The starting design was a 66-residue minibinder that lay with its second and third helices against a DUF429 domain-containing protein from Alphaproteobacteria. None of these binders was made or assayed; all structures and binding effects are predictions.

Target sequence: MTVFLGYDPGGKGKNGVAAIRVISDEPEVVAKATVRDAAEALSWLEDYAKTAVALGIDTLLAWSPKGGRACDDALRRKYGGNSVVAQNSLYSSMTLNGAIVAKRLGLPVYESHPKLLLRVSSENGIREIYDDAVSATEADHEGDAIVAAWCAAMGHSRKWAVDLYMDVEDDIELVVPEARYPWFEKI

Starting binder sequence: QEDIKEELEELADKEDIQELVDVLVEIFLKELDNESSEEEREKIWDEFTKLFKEAMKKIRSMIKNR

Folding the sequences together gives this model.
Amino acid sequence: MTVFLGYDPGGKGKNGVAAIRVISDEPEVVAKATVRDAAEALSWLEDYAKTAVALGIDTLLAWSPKGGRACDDALRRKYGGNSVVAQNSLYSSMTLNGAIVAKRLGLPVYESHPKLLLRVSSENGIREIYDDAVSATEADHEGDAIVAAWCAAMGHSRKWAVDLYMDVEDDIELVVPEARYPWFEKI
Amino acid sequence: QEDIKEELEELADKEDIQELVDVLVEIFLKELDNESSEEEREKIWDEFTKLFKEAMKKIRSMIKNR
């Protein structure tokens, strides 16, 4: 069984983890959980490491020496609003937690922005699964992890050809080596 | 431990974030592999997160002063 993993780092008790399959371009949840911290997230995700092919993480995985990433600026210009937070990556324990989990698992790693993706895309299949997860837990942690796994699946399969790290000119430095930032359309 | 702090401070001074993260993660993973206690693993995790945050604060401050 081939799976894609998702990790939504957060505060204590507010971390999402998920494993999904993709069958005929449709997501199917294999497992999901809300966990206490990054250590529990790593332990949970390690149970799937033998069958997993990629990991999606809902946090910034690249750092900008200038204090902001051009991809975040481009997303902000295209979609408007206030949902992209570039400056927090410098001091966010979530980015470190993401990097540690990614390095330990040794899988191809993909940055994701579940909330923005859901707002600006028409990914009806993943949206329905997200809504079900949010309804069942009355929280968005597992839903965000599911969407992160979906982004990894789309990036890993190259069904999304855009990579925001590479397609937007910038001098960012990857926090996680060879991490990518797949996106469904050019920005 | 003090040698780790000094190396991380030197990397922060160079503003080499990729190398700082690589060094921190490699040392951290070695510490975790040597410890099976959940309590001790959590302590190690907290300690390294604190070290990372201090280094990033230093780098951020240096950028703001340019």

Binder residues V25, F28, W45 and F52 covered a hydrophobic helical surface around target L96 and I100. On one flank, binder I17, M56 and I59 gathered at target W63; on the other, binder D33 and E42 formed salt bridges with target R104 and R36, respectively. Each trial mutated the best binder so far, termed the template.

## Trial 1: W45L/T49E

W45L/T49E underperformed in silico. On helix 3, W45 had contacted target A38, A39 and I100 and hydrogen-bonded to N97, while T49 met target S93 and L96. The mutant could not be placed reliably. Losing the large indole was a plausible cause, although neither mutation was tried alone.

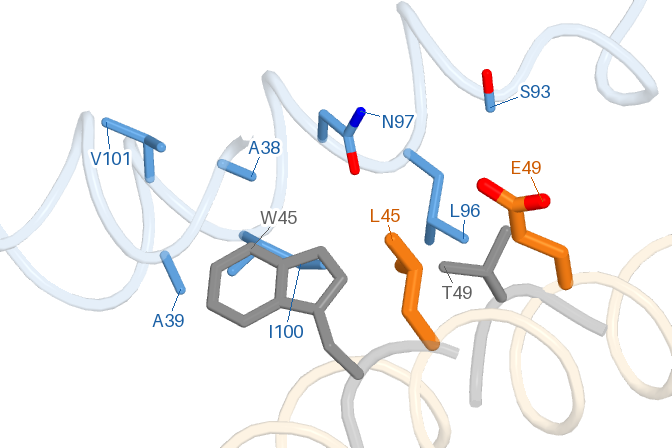
W45L/T49E near target S93, N97 and I100, with old side chains gray, new ones orange and target residues blue. These views use one predicted model apiece and draw its polar contacts as dashes; the discussion ignores those that don't recur across predictions.

## Trial 2: F28Y

F28Y gave a better predicted binder and became the template. Both rings rested on target I100 from helix 2, so the contacts did not explain the benefit of the added hydroxyl.

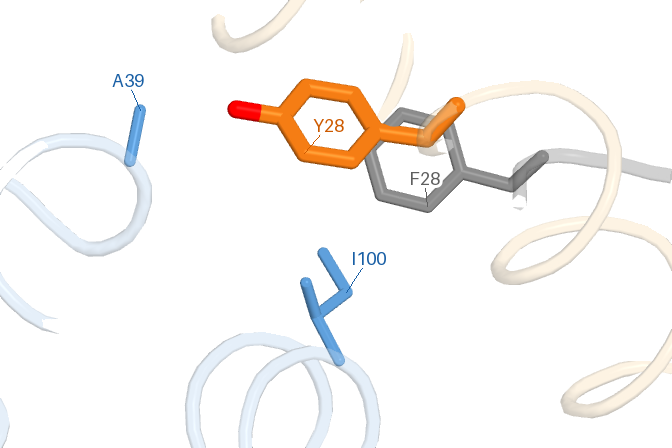
F28Y beside target A39 and I100.

## Trial 3: V25F

The predicted effect of V25F was negative. Valine had fitted against target A99, I100 and K103, whereas phenylalanine reached only I100, suggesting that this helix 2 site accommodated a ring poorly.

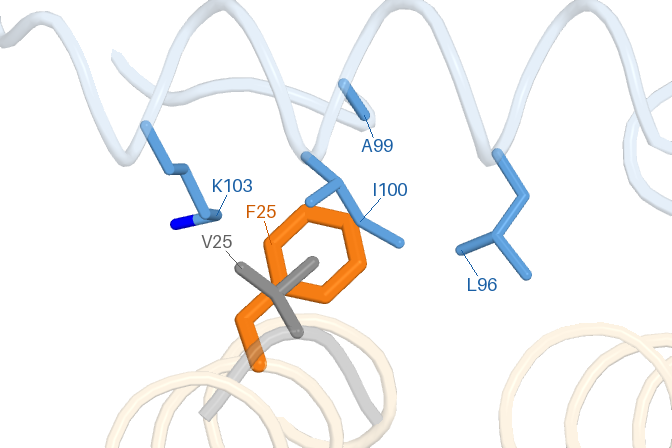
V25F facing target A99, I100 and K103.

## Trial 4: I59E/R60W

I59E/R60W left predicted binding essentially unchanged and was not retained. Late in helix 3, I59 had contacted target W63, and R60 had hydrogen-bonded to target Y91. In a shifted pose, glutamate grazed target P65 and tryptophan lay against K66 and G67, perhaps offsetting the losses.

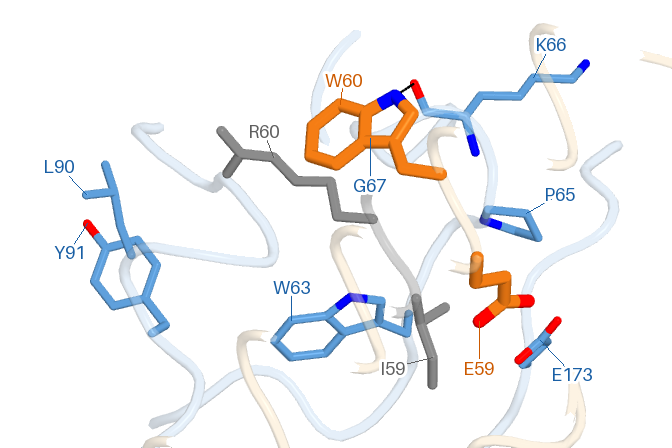
I59E/R60W among target W63, P65, K66, G67 and Y91.

## Trial 5: E42R/R60L

E42R/R60L was predicted to impair binding. E42 had paired with target K12 and R36, so arginine there probably introduced repulsion, while leucine could not reproduce the hydrogen bond from R60 to target Y91. No dependable binding geometry emerged to check either explanation.

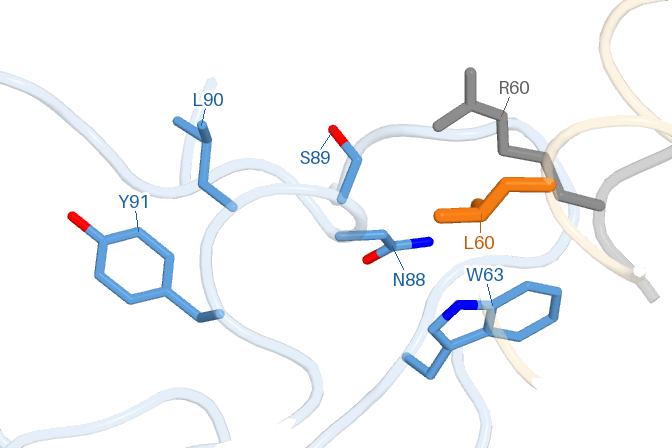
R60L near target L90 and Y91.

## Trial 6: D33F

D33F produced a poorer predicted binder. A salt bridge from helix 2 to target R104 gave way to a glancing contact, and binder R60 moved from target Y91 to W63. The neutral ring apparently could not replace the charge pairing.

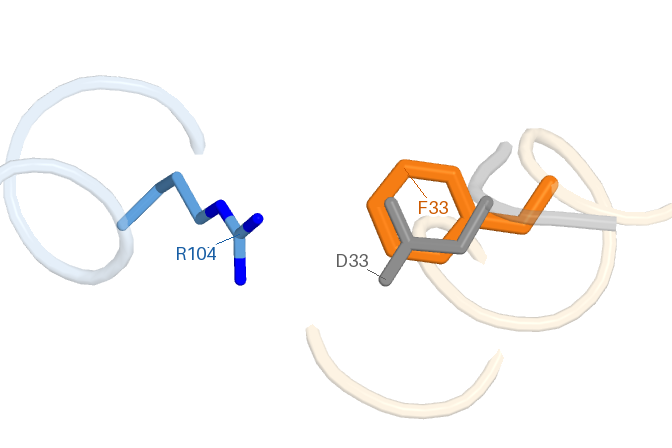
D33F opposite target R104.

## Trial 7: Y28F/F52L

Y28F/F52L underperformed the template in silico. The two rings had covered target I100 and L96, respectively, and the mutant's placement was uncertain. Reverting position 28 undid an earlier gain, so the cost of leucine itself remained unknown.

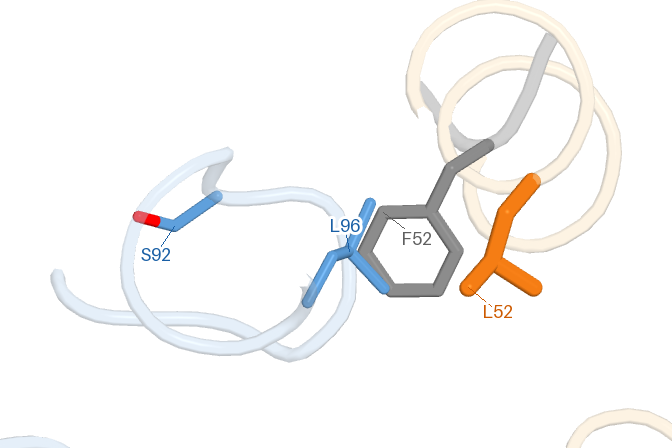
F52L beside target S92 and L96.

## Trial 8: L29F/D46L

The predicted effect of L29F/D46L was neutral, and the template stood. F29 kept the contact with target R104 and added L42 and I100, but L46 surrendered a salt bridge to target K12. Broader packing may have balanced the electrostatic loss.

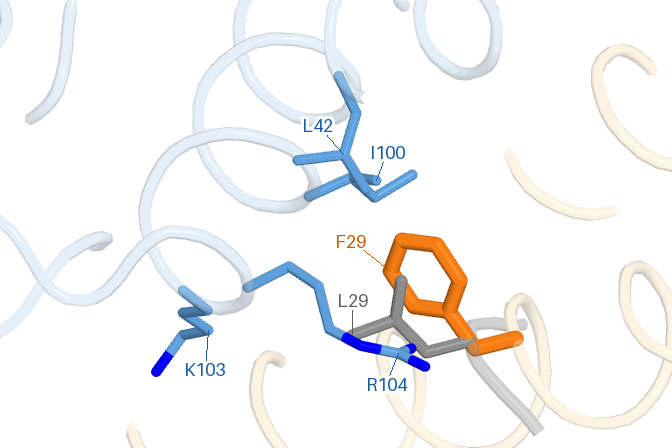
L29F among target L42, I100 and R104.

## Trial 9: F48V/F52Y

F48V/F52Y greatly outperformed the template in silico and replaced it. On helix 3, valine settled against target L96, which F48 had only brushed. Y52 preserved its ring's contact with target L96, added S92 and S93, and hydrogen-bonded to the L90 backbone. Binder E26 also gained a salt bridge to target K103. Closer fit and a hydroxyl suited to the target's loop may both have contributed.

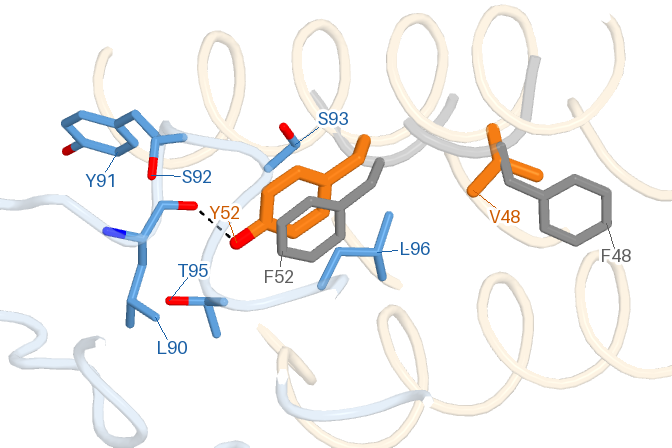
F48V/F52Y against target L90, S92, S93 and L96.

## Trial 10: E42P/V48Y

E42P/V48Y was a far poorer predicted binder. Proline touched target R36 but lost the salt bridges to it and K12, while tyrosine, unlike valine, scarcely met target L96. Lost charge, helix strain from proline and excess bulk at position 48 were all possible causes.

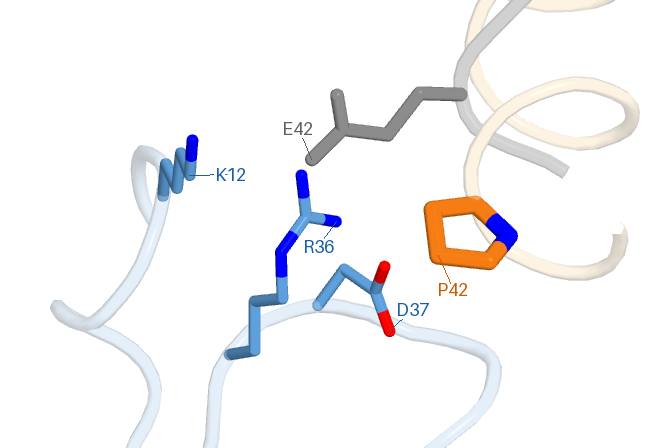
E42P near target K12, R36 and D37.

## Trial 11: L29V/R41N

L29V/R41N was predicted to impair binding severely. The shorter V29 retained target R104 but lost K103, and N41 gave up the arginine's contact with target A39. Binder D22 replaced E26 as the partner of target K103, and binder E42 lost its bridge to target R36, suggesting a disturbance across both helices.

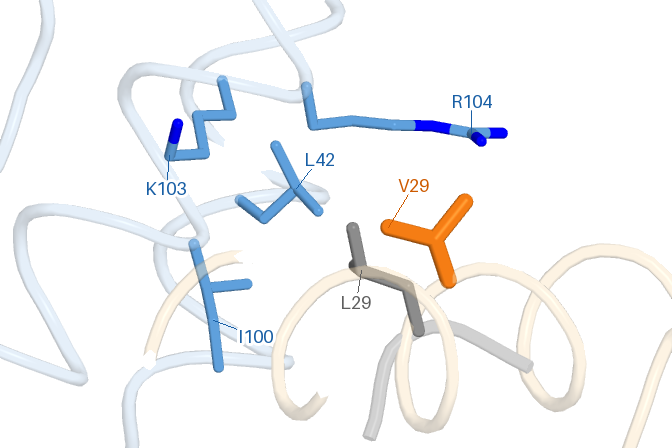
L29V beside target K103 and R104.

## Trial 12: I17L/M56F

For I17L/M56F, the predicted effect was negative. Position 17 stayed on target W63, but position 56 left target L90 and Y91 for W63 and N88, and binder R60 also lost Y91. Flexible methionine may have followed this loop better than a rigid ring.

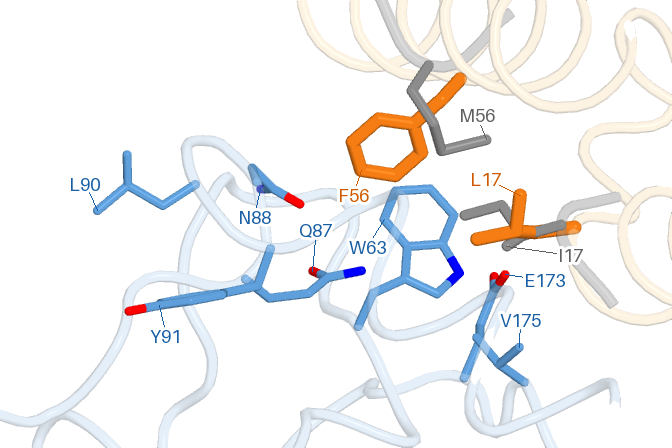
I17L/M56F around target W63, N88, L90 and Y91.

## Trial 13: V21S/L29I

In silico, V21S/L29I underperformed by a wide margin. Small, polar serine only skimmed target V175, where valine had packed, and isoleucine kept target R104 but lost K103. As with V29, branching near the backbone may have been unfavorable, although neither substitution at position 29 was isolated.

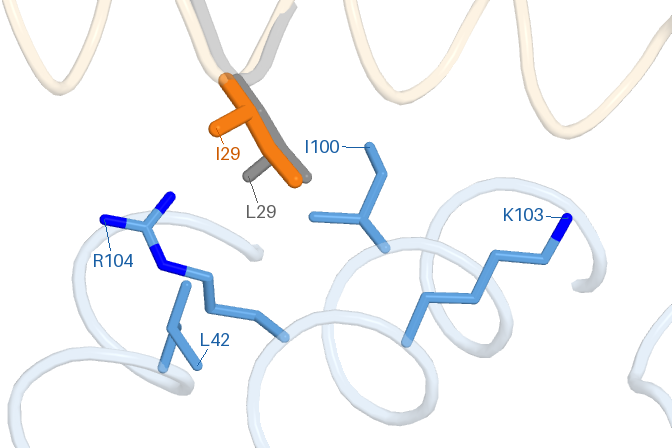
L29I facing target K103 and R104.

## Trial 14: R41K/R60Q

R41K/R60Q made little difference to predicted binding and was set aside. Lysine lost the contact with target A39, while glutamine maintained packing against target Y91. Neither arginine therefore appeared essential in this template.

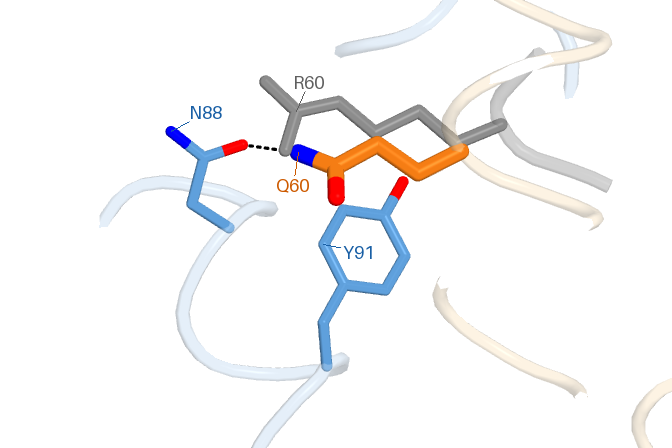
R60Q near target N88 and Y91.

## Trial 15: V25L/D33T

V25L/D33T had a strongly negative predicted effect. Leucine held target K103 but lost A99 and I100, and threonine abolished the salt bridge to target R104. Binder Y28 also came away from target I100, so helix 2 seemed to lose both hydrophobic and charged anchors.

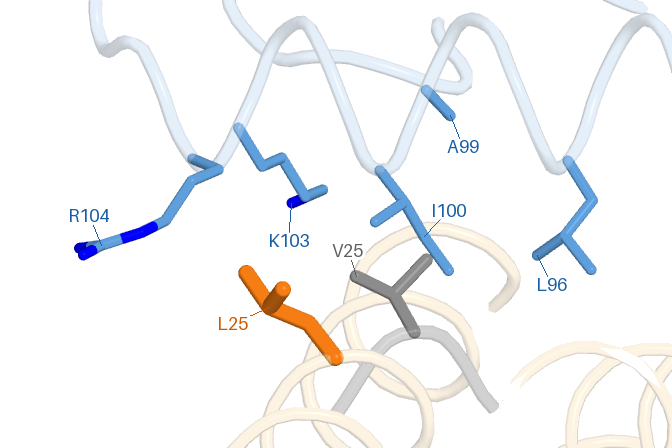
V25L opposite target A99, I100 and K103.

## Trial 16: E38T

E38T performed on a par with the template in silico and was not adopted. Threonine, early in helix 3, still touched target R36 without the glutamate's salt bridge, which was perhaps dispensable because binder E42 engaged the same arginine.

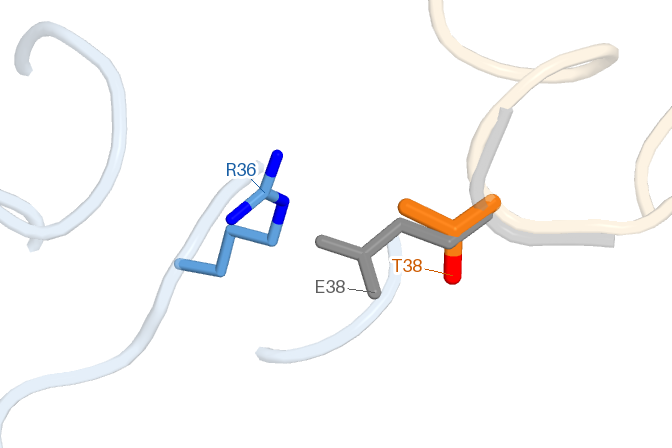
E38T beside target R36.

## Trial 17: T49E/I59V

T49E/I59V was predicted to improve binding and was carried forward. Glutamate added a hydrogen bond to the existing contact with target S93, and the smaller valine remained on target W63. Binder D22 gained a salt bridge to target K103, while binder M56 lost target Y91. The new polar contacts may explain the gain, which also pointed to W45L as the likelier liability in trial 1.

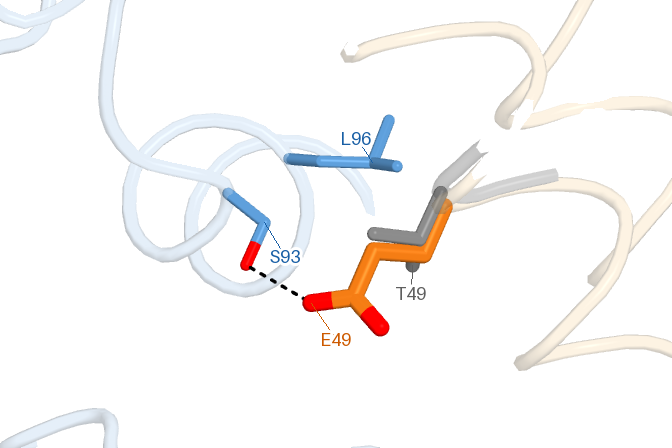
T49E near target S93 and L96.

## Trial 18: E15M/V25I

E15M/V25I yielded a poorer predicted binder. Methionine, in a binder loop, contacted target W63 as glutamate had. Isoleucine added target L96 to the valine's contacts, but binder V48 lost L96 and binder Q18 lost target V175. The extra methyl group may have displaced neighboring packing, though E15M could also have been responsible.

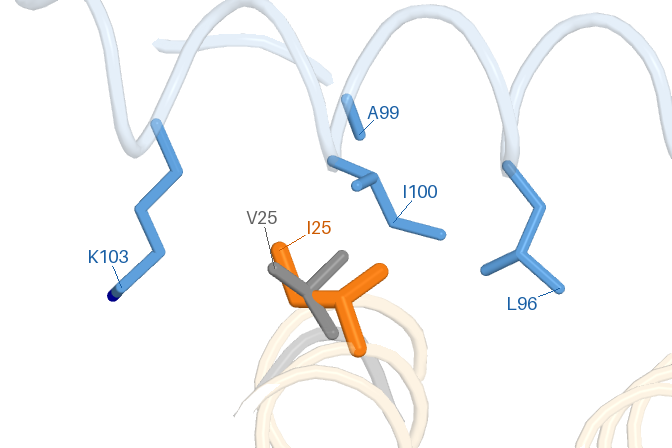
V25I among target L96, A99, I100 and K103.

## The resulting design and the target's preferences

The best design came from trial 17, carried F28Y/F48V/T49E/F52Y/I59V, and far outperformed the starting binder in silico. Its interface was modelled with confidence, although the hydrogen bond from Y52 to target L90 was no longer evident.

Final binder sequence: QEDIKEELEELADKEDIQELVDVLVEIYLKELDNESSEEEREKIWDEVEKLYKEAMKKVRSMIKNR

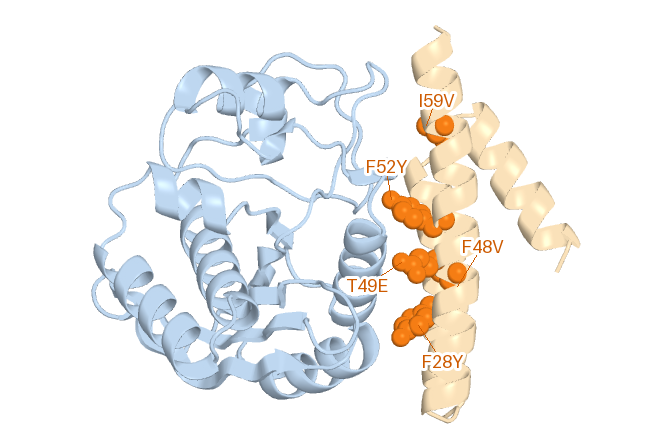
The final complex, with the target pale blue, the binder pale orange and the mutated side chains as orange spheres.

The predictions favored a closely fitted hydrophobic center over target L96 and I100, built from the binder's aromatic Y28, W45 and Y52 and its compact V25 and V48. Around it, they favored nonpolar binder side chains: V21 on target V175, L29 along target K103 and R104, M56 on target L90, and I17 and V59 on target W63. Acidic residues suited the rim, with binder D33 pairing with target R104, E42 with target K12 and R36, and D22 and E26 with target K103, while binder E49 hydrogen-bonded to target S93. Binder positions 38, 41 and 60 tolerated some substitution.

The changes to avoid in the binder, inferred mostly from paired mutations, were enlarging V25 or V48, reducing the rings at 45 or 52 to leucine, making position 21 polar, placing a β-branched residue at 29 or a ring at 56, and removing the negative charge at 33 or 42.